The binder covers a surface of a Burkholderia DUF2384 domain-containing protein where the two ends of the target sequence meet a largely hydrophobic patch from its middle.

Target: MIRLEQYYAGDDVWKNFSDLFAKFKDFPEVRDLAKALNGHLDLAYTIYWVAGPTSAQKWISSNVPALDNISPIDCTDDPELIKRLRECLMRMPS

Starting 94-residue minibinder: QVKFQDLDLNEFLNIMYEIDEEFEEEAEPVIEEAKENGASEQELEDAMEPVVDRLVEKFIERLIERLGADEEEIRKFGKNMRNYYRRAFEYLLQ

Computed backbone of the complex, before any changes:
């Protein structure tokens, strides 16, 4: 089974990717997502766009098979799991 | 315009997981054979490209069939998909 963090493209690639969505950083919904994601604002505004405004809160609490059946929230406590979540998001069409 | 908030995000990730597993299965014997034959870096890249091509096409086809993805829109991300599988191939070479 592929572990996404093993293939992580790197912090520079993540920054370039997530910056595309930084325009959402001041939205109340994004601020709520960031709080739930242990303060990770870049994850919050990226997930807001990827999952959509109405689905993002539910998705971050859902177990995701591609994350090895843990939730996006569960990833925020471990630097390696943060890489897993970042790589997962970067593979989505944008 | 088709956005991922209009598509089932979890089903997208399920398809990605399936393709990732199939990629590992198809890439492994190519890598093993290349290592046994002492393949140059260029020979490895030449052997890798058909595998990457095949898996990206499978990914696109499943996204269209199972998620109703717009073919024109999803093919724009084919380059990104290829880059992911090239990185995965390089990881497996180690």
């Amino acid at each position: 089974m592929i572990r996404l963090e093993q293939y992580y493209a790197g912090d520079d690639v993540w920054k370039n990717f997530s910056d595309l969505f930084a325009k959402f950083k001041d939205f109340p919904e994004v601020r709520d997502l960031a709080k739930a994601l242990n303060g990770h604002l870049d994850l919050a505004y990226t997930i807001y766009w990827v999952a959509g405004p109405t689905s993002a809160q539910k998705w971050i609490s859902s177990n995701v098979p591609a994350l090895d059946n843990i939730s996006p929230i569960d990833c925020t406590d471990d630097p390696e799991l943060i890489k897993r979540l970042r790589e997962c998001l970067m593979r989505m069409p944008s | 315009q088709v956005k991922f908030q209009d598509l089932d995000l979890n089903e997208f990730l399920n398809i990605m997981y399936e393709i990732d597993e199939e990629f590992e299965e198809e890439a492994e014997p190519v890598i093993e054979e290349a290592k046994e034959n002492g393949a140059s870096e260029q020979e490895l890249e030449d052997a890798m490209e058909p595998v990457v091509d095949r898996l990206v096409e499978k990914f696109i086809e499943r996204l269209i069939e199972r998620l109703g993805a717009d073919e024109e829109e999803i093919r724009k991300f084919g380059k990104n998909m290829r880059n992911y599988y090239r990185r995965a191939f390089e990881y497996l070479l180690q």

The binder's first helix runs from target Trp59 past Met92 and Arg91 to Met1 and Ile2, while its fourth helix lies against target Tyr7. All structures and binding outcomes here are predicted, not measured. Each round alters the running best, initially the starting design, and changes carry forward only if they improve on it.

## Round 1: F12S, M16F, R87H

Binder Phe12 rests on target Met92 and Pro93, and binder Met16 on target Arg91. Binder Arg87 forms a salt bridge with target Glu87, hydrogen-bonds to the Tyr7 backbone and touches Ala9. The predicted verdict is greatly reduced binding. No reliable pose emerges; lost packing and charge pairing may both contribute.

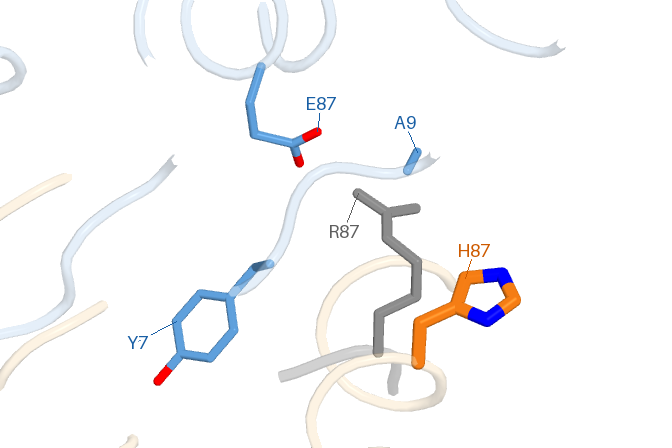
R87H overlaid on the earlier pose near target Tyr7, Ala9 and Glu87, with the old side chain gray, the new one orange and target residues blue. Dashes in these pictures mark polar contacts in a single prediction; the text counts only contacts that most of the models share.

## Round 2: L13E, E24Y, L92I

Binder Leu13 sits among target Trp59, Ala66, Cys88 and Met92. The binder's Glu24 contacts target Met1 and Ile2, and its Leu92 grazes target Tyr7. Of the two designs, the running best is by far the better predicted binder. The variant cannot be placed confidently, plausibly because Glu13 brings charge into a nonpolar site.

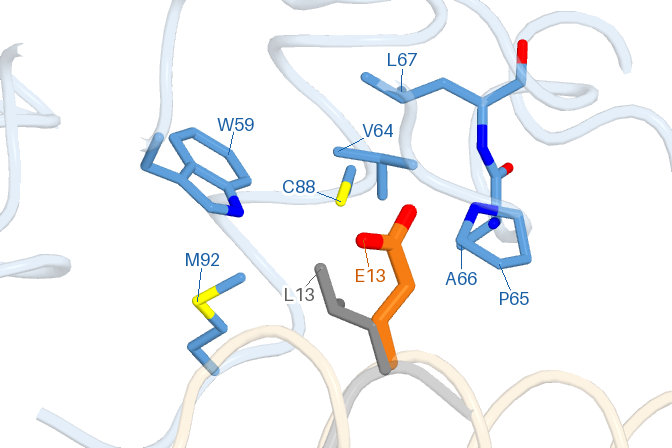
L13E overlaid on the earlier pose among target Trp59, Ala66, Cys88 and Met92.

## Round 3: E24L

Binder Glu24 lies against target Met1 and Ile2, hydrogen-bonding to the latter's backbone. Swapped into the running best, E24L leaves predicted binding about the same. Leucine retains only the Met1 contact, suggesting that the hydrogen bond is dispensable.

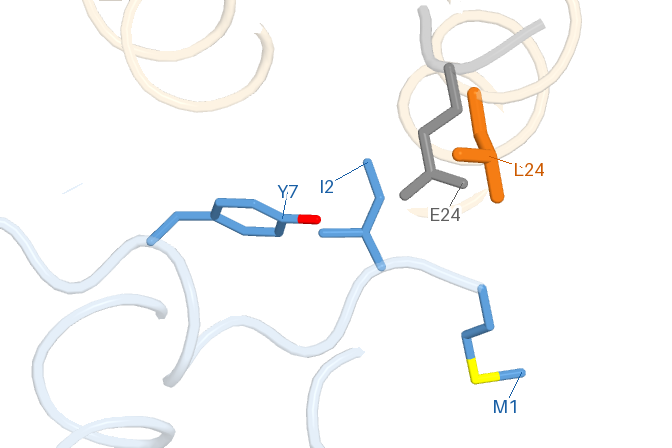
E24L beside target Met1, Ile2 and Tyr7.

## Round 4: Q5Y, I74V, A88F

Binder Gln5 skims the target from Trp49 to Gly52, while binder Ile74 and Ala88 touch target Pro93 and Tyr7, respectively. Following these changes, the complex is predicted to be less stable. Its pose is uncertain, and crowding of Tyr7 by the new phenylalanine is only one possible cause.

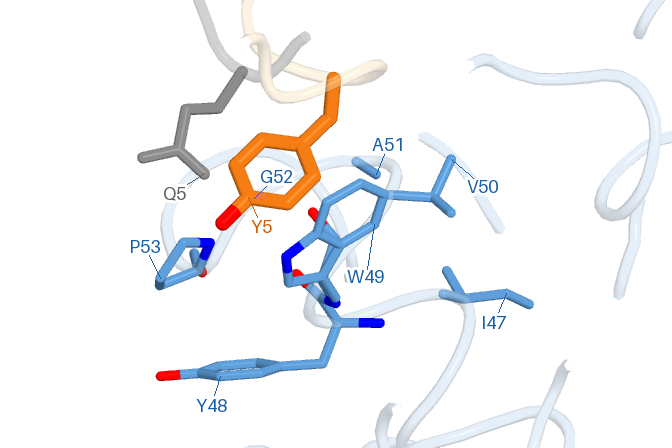
Q5Y overlaid on the earlier pose near target Trp49, Val50, Ala51 and Gly52.

## Round 5: D20V, E24Y, Y84L

Target Arg91 forms a salt bridge with binder Asp20 and a hydrogen bond with binder Tyr84. Binder Glu24 meets target Met1 and Ile2. The computed verdict is much weaker binding. There is no dependable pose, but removing these polar partners may leave the charge on Arg91 poorly compensated.

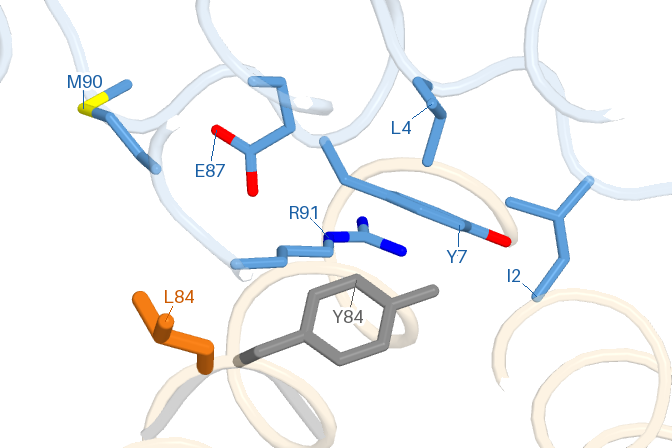
Y84L overlaid on the earlier pose near target Tyr7, Glu87 and Arg91.

## Round 6: F12Y, Y17H, Y91D

Binder Phe12 contacts target Met92 and Pro93, and binder Tyr17 touches target Met1. Binder Tyr91 lies on target Gln6 and Tyr7, hydrogen-bonding to Gln6. Between the running best and this variant, neither is clearly the better predicted binder.

Binder Tyr12 keeps its packing and hydrogen-bonds to the backbone of target Arg91, a residue that also gains a bond from binder Tyr85. The binder's His17 makes no lasting contact, and its Asp91 touches only target Tyr7. Gains and losses may cancel.

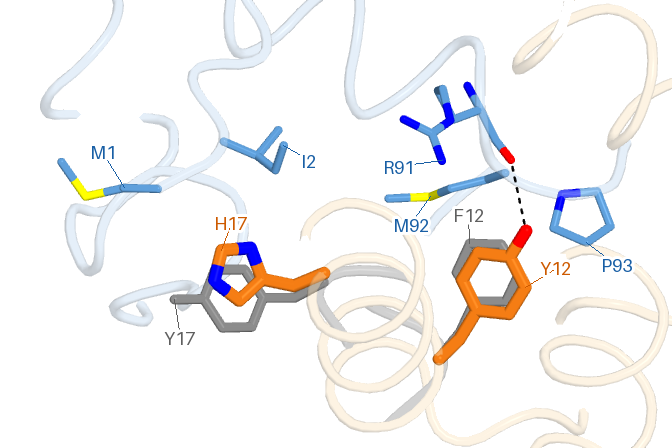
F12Y and Y17H with target Met1, Arg91, Met92 and Pro93.

## Round 7: L13G

Binder Leu13 nestles against target Trp59, Ala66, Cys88 and Met92. Introduced alone, L13G impairs predicted binding. The pose is unreliable, but glycine probably leaves the hydrophobic site unfilled and may loosen the first helix.

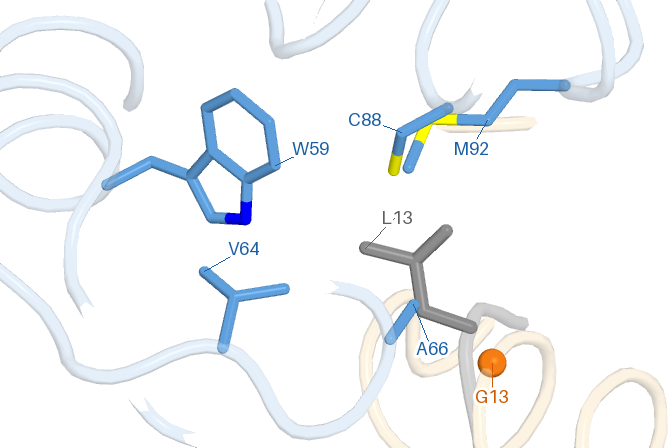
L13G among target Trp59, Ala66, Cys88 and Met92.

## Round 8: Y91F

Binder Tyr91 hydrogen-bonds to target Gln6 and leans on both Gln6 and Tyr7. Following Y91F, the modelled complex is about equally stable. Phenylalanine preserves the packing without the bond, so the hydroxyl appears to add little.

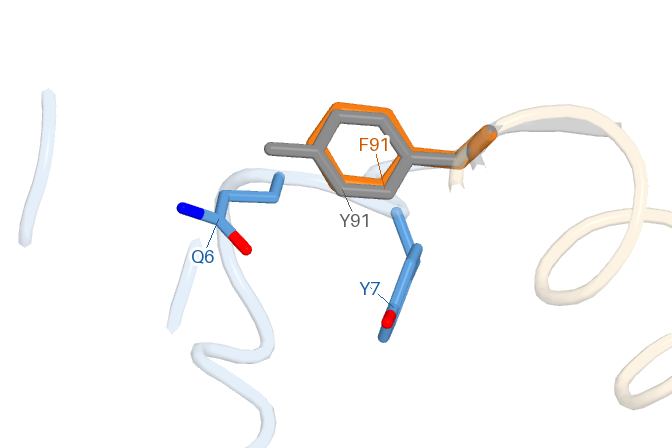
Y91F against target Gln6 and Tyr7.

## Round 9: L13E, M16I, N80W

In the binder, Leu13 occupies the patch around target Trp59, Met16 touches target Arg91, and Asn80 has no consistent partner. The predicted verdict is sharply reduced binding, with no trustworthy pose. L13E is shared with round 2, again suggesting a cost for burying charge, although neither round isolates it.

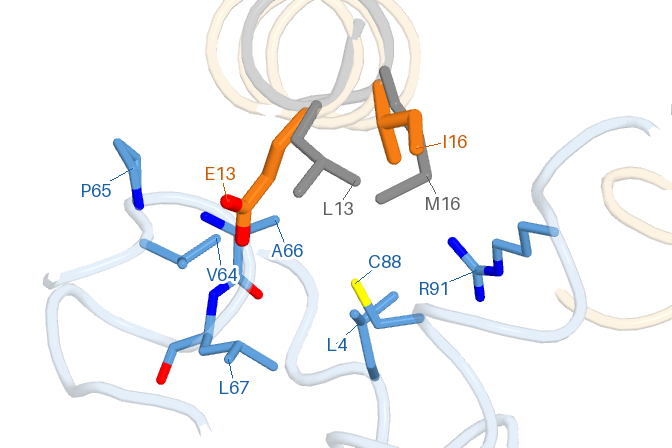
L13E and M16I overlaid on the earlier pose near target Ala66, Cys88 and Arg91.

## Round 10: N10F, Y17E, F77Y

Binder Asn10 hydrogen-bonds to target Trp59, while binder Tyr17 and Phe77 rest on target Met1 and Pro93, respectively. Of the two designs, the running best is predicted to bind better. The variant's placement is uncertain. Phenylalanine cannot reproduce the bond to Trp59, but the other changes could also be responsible.

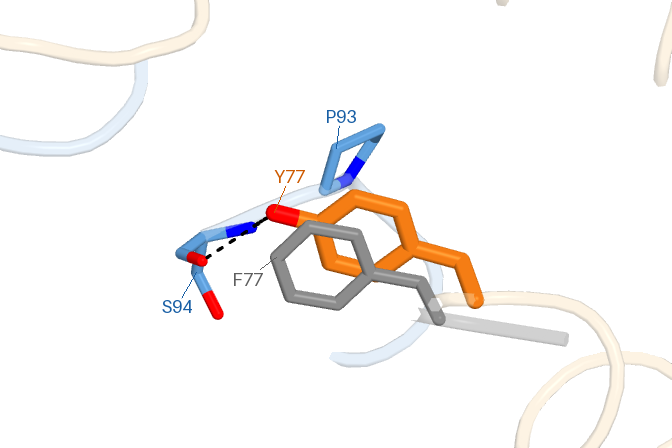
F77Y beside target Pro93 and Ser94.

## Round 11: L9R, Y17T, D20E

Binder Leu9 contacts target Ala51, Trp59 and Met92. The binder's Tyr17 touches target Met1, and its Asp20 pairs with target Arg91. Together, these changes severely impair predicted binding. No clear pose results; a charged arginine in the nonpolar site of Leu9 is a plausible contributor.

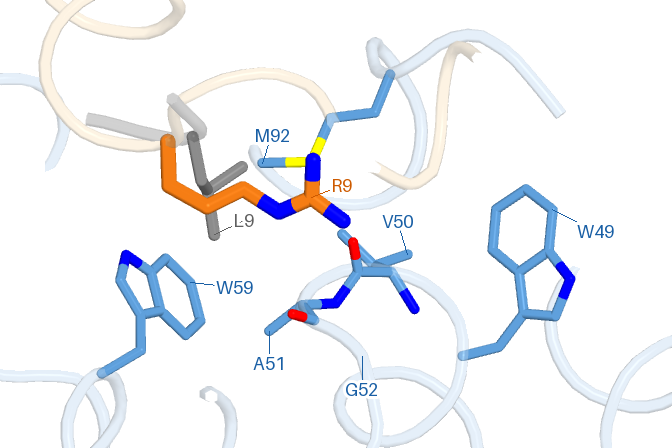
L9R overlaid on the earlier pose near target Ala51, Trp59 and Met92.

## Round 12: Y84R

Binder Tyr84 lies against target Tyr7 and Arg91, hydrogen-bonding to the latter. Following Y84R, the complex is expected to be less stable. Its geometry is unresolved, but losing the ring and placing a positive charge near Arg91 are both likely penalties.

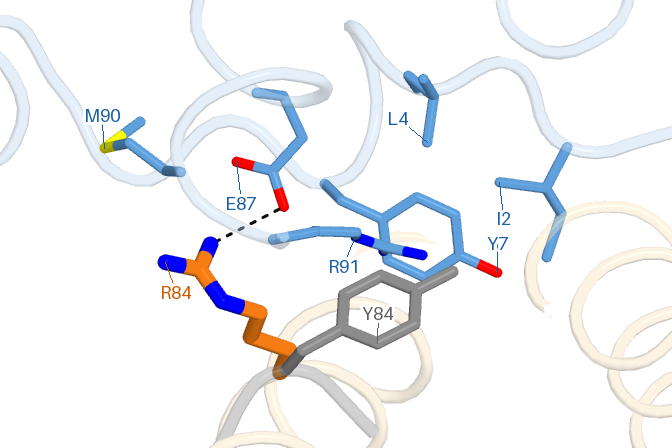
Y84R near target Leu4, Tyr7, Glu87 and Arg91.

## Round 13: M16V, E24Q, A88E

Binder Met16 touches target Arg91, binder Glu24 meets target Met1 and Ile2, and binder Ala88 abuts target Tyr7. The computed verdict is far weaker binding, without a credible pose. Valine's shorter reach and poorer fit to a helix could matter, as could a glutamate pressed against Tyr7.

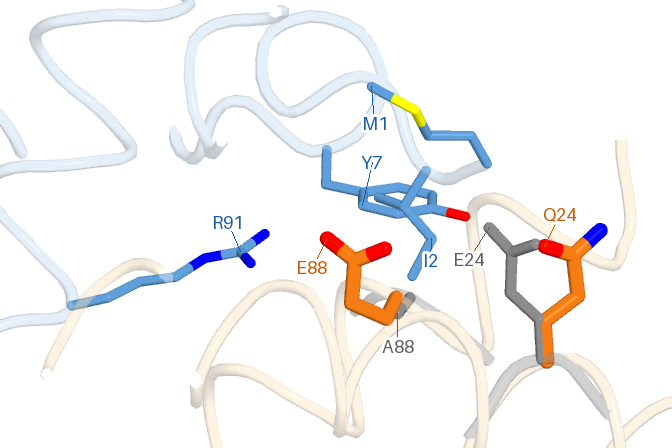
E24Q and A88E overlaid on the earlier pose near target Met1, Ile2, Tyr7 and Arg91.

## Round 14: F12K

Binder Phe12 covers target Met92 and Pro93. Of the starting design and the F12K variant, the variant is by far the better predicted binder and becomes the running best.

Lys12 keeps only the Met92 contact. Elsewhere, binder Asn80 reaches target Met90, and binder Tyr84 meets target Glu87 and trades its hydrogen bond to target Arg91 for one to the Leu4 backbone. Binder Tyr91 loses its bond to target Gln6. A flexible lysine may let the fourth helix settle differently, though the contacts do not explain so large a gain.

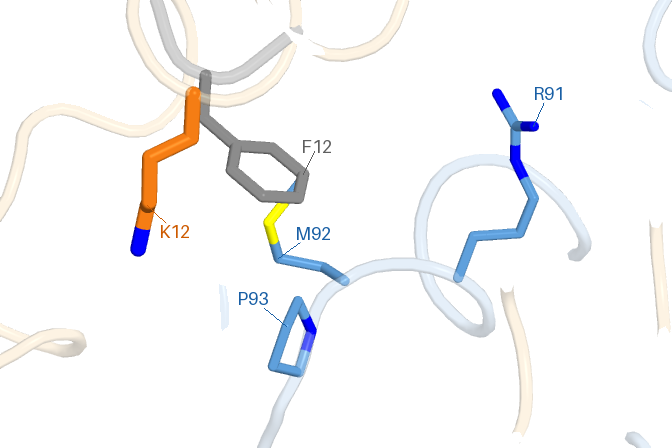
F12K beside target Arg91, Met92 and Pro93.

## Round 15: E21R, I74V, Y84F

In the F12K binder, Glu21 touches target Met1 and Ile74 has no persistent contact. Binder Tyr84 sits among target Ile2, Leu4, Tyr7, Glu87 and Arg91, bonding to the Leu4 backbone. Swapped into the running best, these changes boost predicted binding, and all are carried forward.

Binder Phe84 keeps the packing without the bond, Arg21 and Val74 make no steady contact, and binder Tyr91 regains its bond to target Gln6. The ring at position 84 appears sufficient, but no single change can be credited.

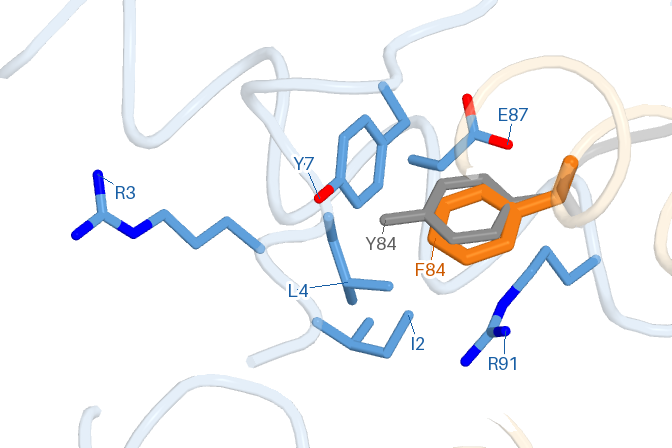
Y84F among target Ile2, Leu4, Tyr7, Glu87 and Arg91.

## Round 16: L9F, E41L, A88M

Binder Leu9 now contacts target Val50, Ala51, Trp59 and Met92. The binder's Ala88 touches target Tyr7, and its Glu41 has no regular target partner. Following these changes, the modelled complex is less stable.

Binder Phe9 keeps the same neighbours, Met88 adds target Ile2, and binder Tyr17 gains target Pro65 and Ala66. However, binder Gln5 and Asn80 lose hydrogen bonds to the backbones of target Trp49 and Met90, and binder Phe23 leaves target Ile2. Added bulk may shift the binder out of position.

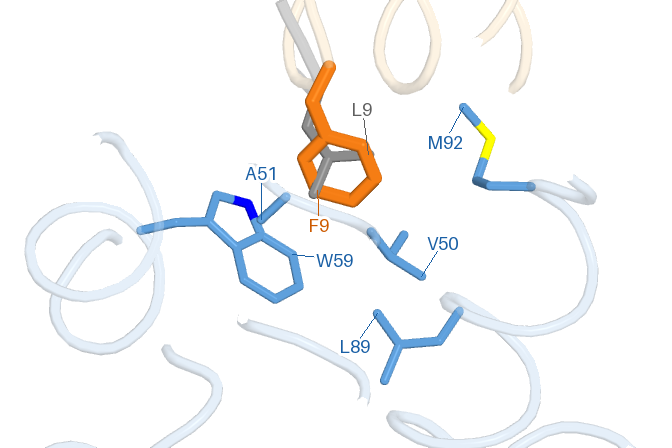
L9F with target Val50, Ala51, Trp59 and Met92.

## Round 17: L9F, R21K, N80F

Binder Leu9 fills the same site, Arg21 lacks a stable contact, and Asn80 touches target Met90 and bonds to its backbone. The predicted verdict is greatly reduced binding.

Binder Phe9 retains its neighbours, Lys21 stays unengaged, and Phe80 exchanges target Met90 for Pro93. Binder Glu24 gains a bond to the target Met1 backbone, but binder Phe4 loses target Pro93 and binder Gln5 loses target Trp49. Both L9F variants lack the Gln5 bond, hinting that the ring displaces the nearby loop; Phe80 may also compete with Phe4.

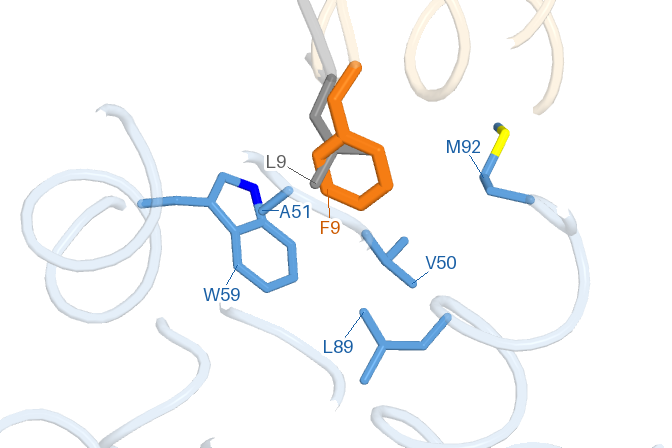
L9F near target Val50, Ala51, Trp59, Leu89 and Met92.

## The final design and the target's preferences

The best design comes from round 15, carries F12K, E21R, I74V and Y84F, and is predicted to bind far better than the start, with a confidently modelled interface.

Final sequence: QVKFQDLDLNEKLNIMYEIDREFEEEAEPVIEEAKENGASEQELEDAMEPVVDRLVEKFIERLIERLGADEEEVRKFGKNMRNFYRRAFEYLLQ

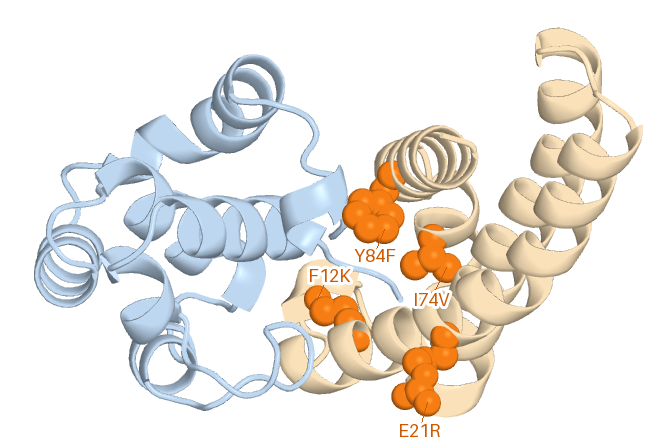
The final complex, with the target pale blue, the binder pale orange and side chains that differ from the start as orange spheres.

On the binder's first helix, the predictions favor leucines at positions 9 and 13 against target Trp59 and Met92, and lysine at 12, the only change that improves predicted binding alone. Binder Met16 and Asp20 flank target Arg91, and binder Asn10 bonds to target Trp59. On the fourth helix, they favor an aromatic ring at 84, small Ala88 against target Tyr7, Asn80 at the target Met90 backbone, and Arg87 opposite target Glu87. Of these positions, only 12, 13 and 84 are tested singly, so the other preferences are tentative.

The hydrogen bonds from binder positions 24, 84 and 91 appear optional. The predictions disfavor glycine at 13 and arginine at 84 and, less certainly, charge at 9, 13 or 88 and extra bulk at 9, 80 or 88.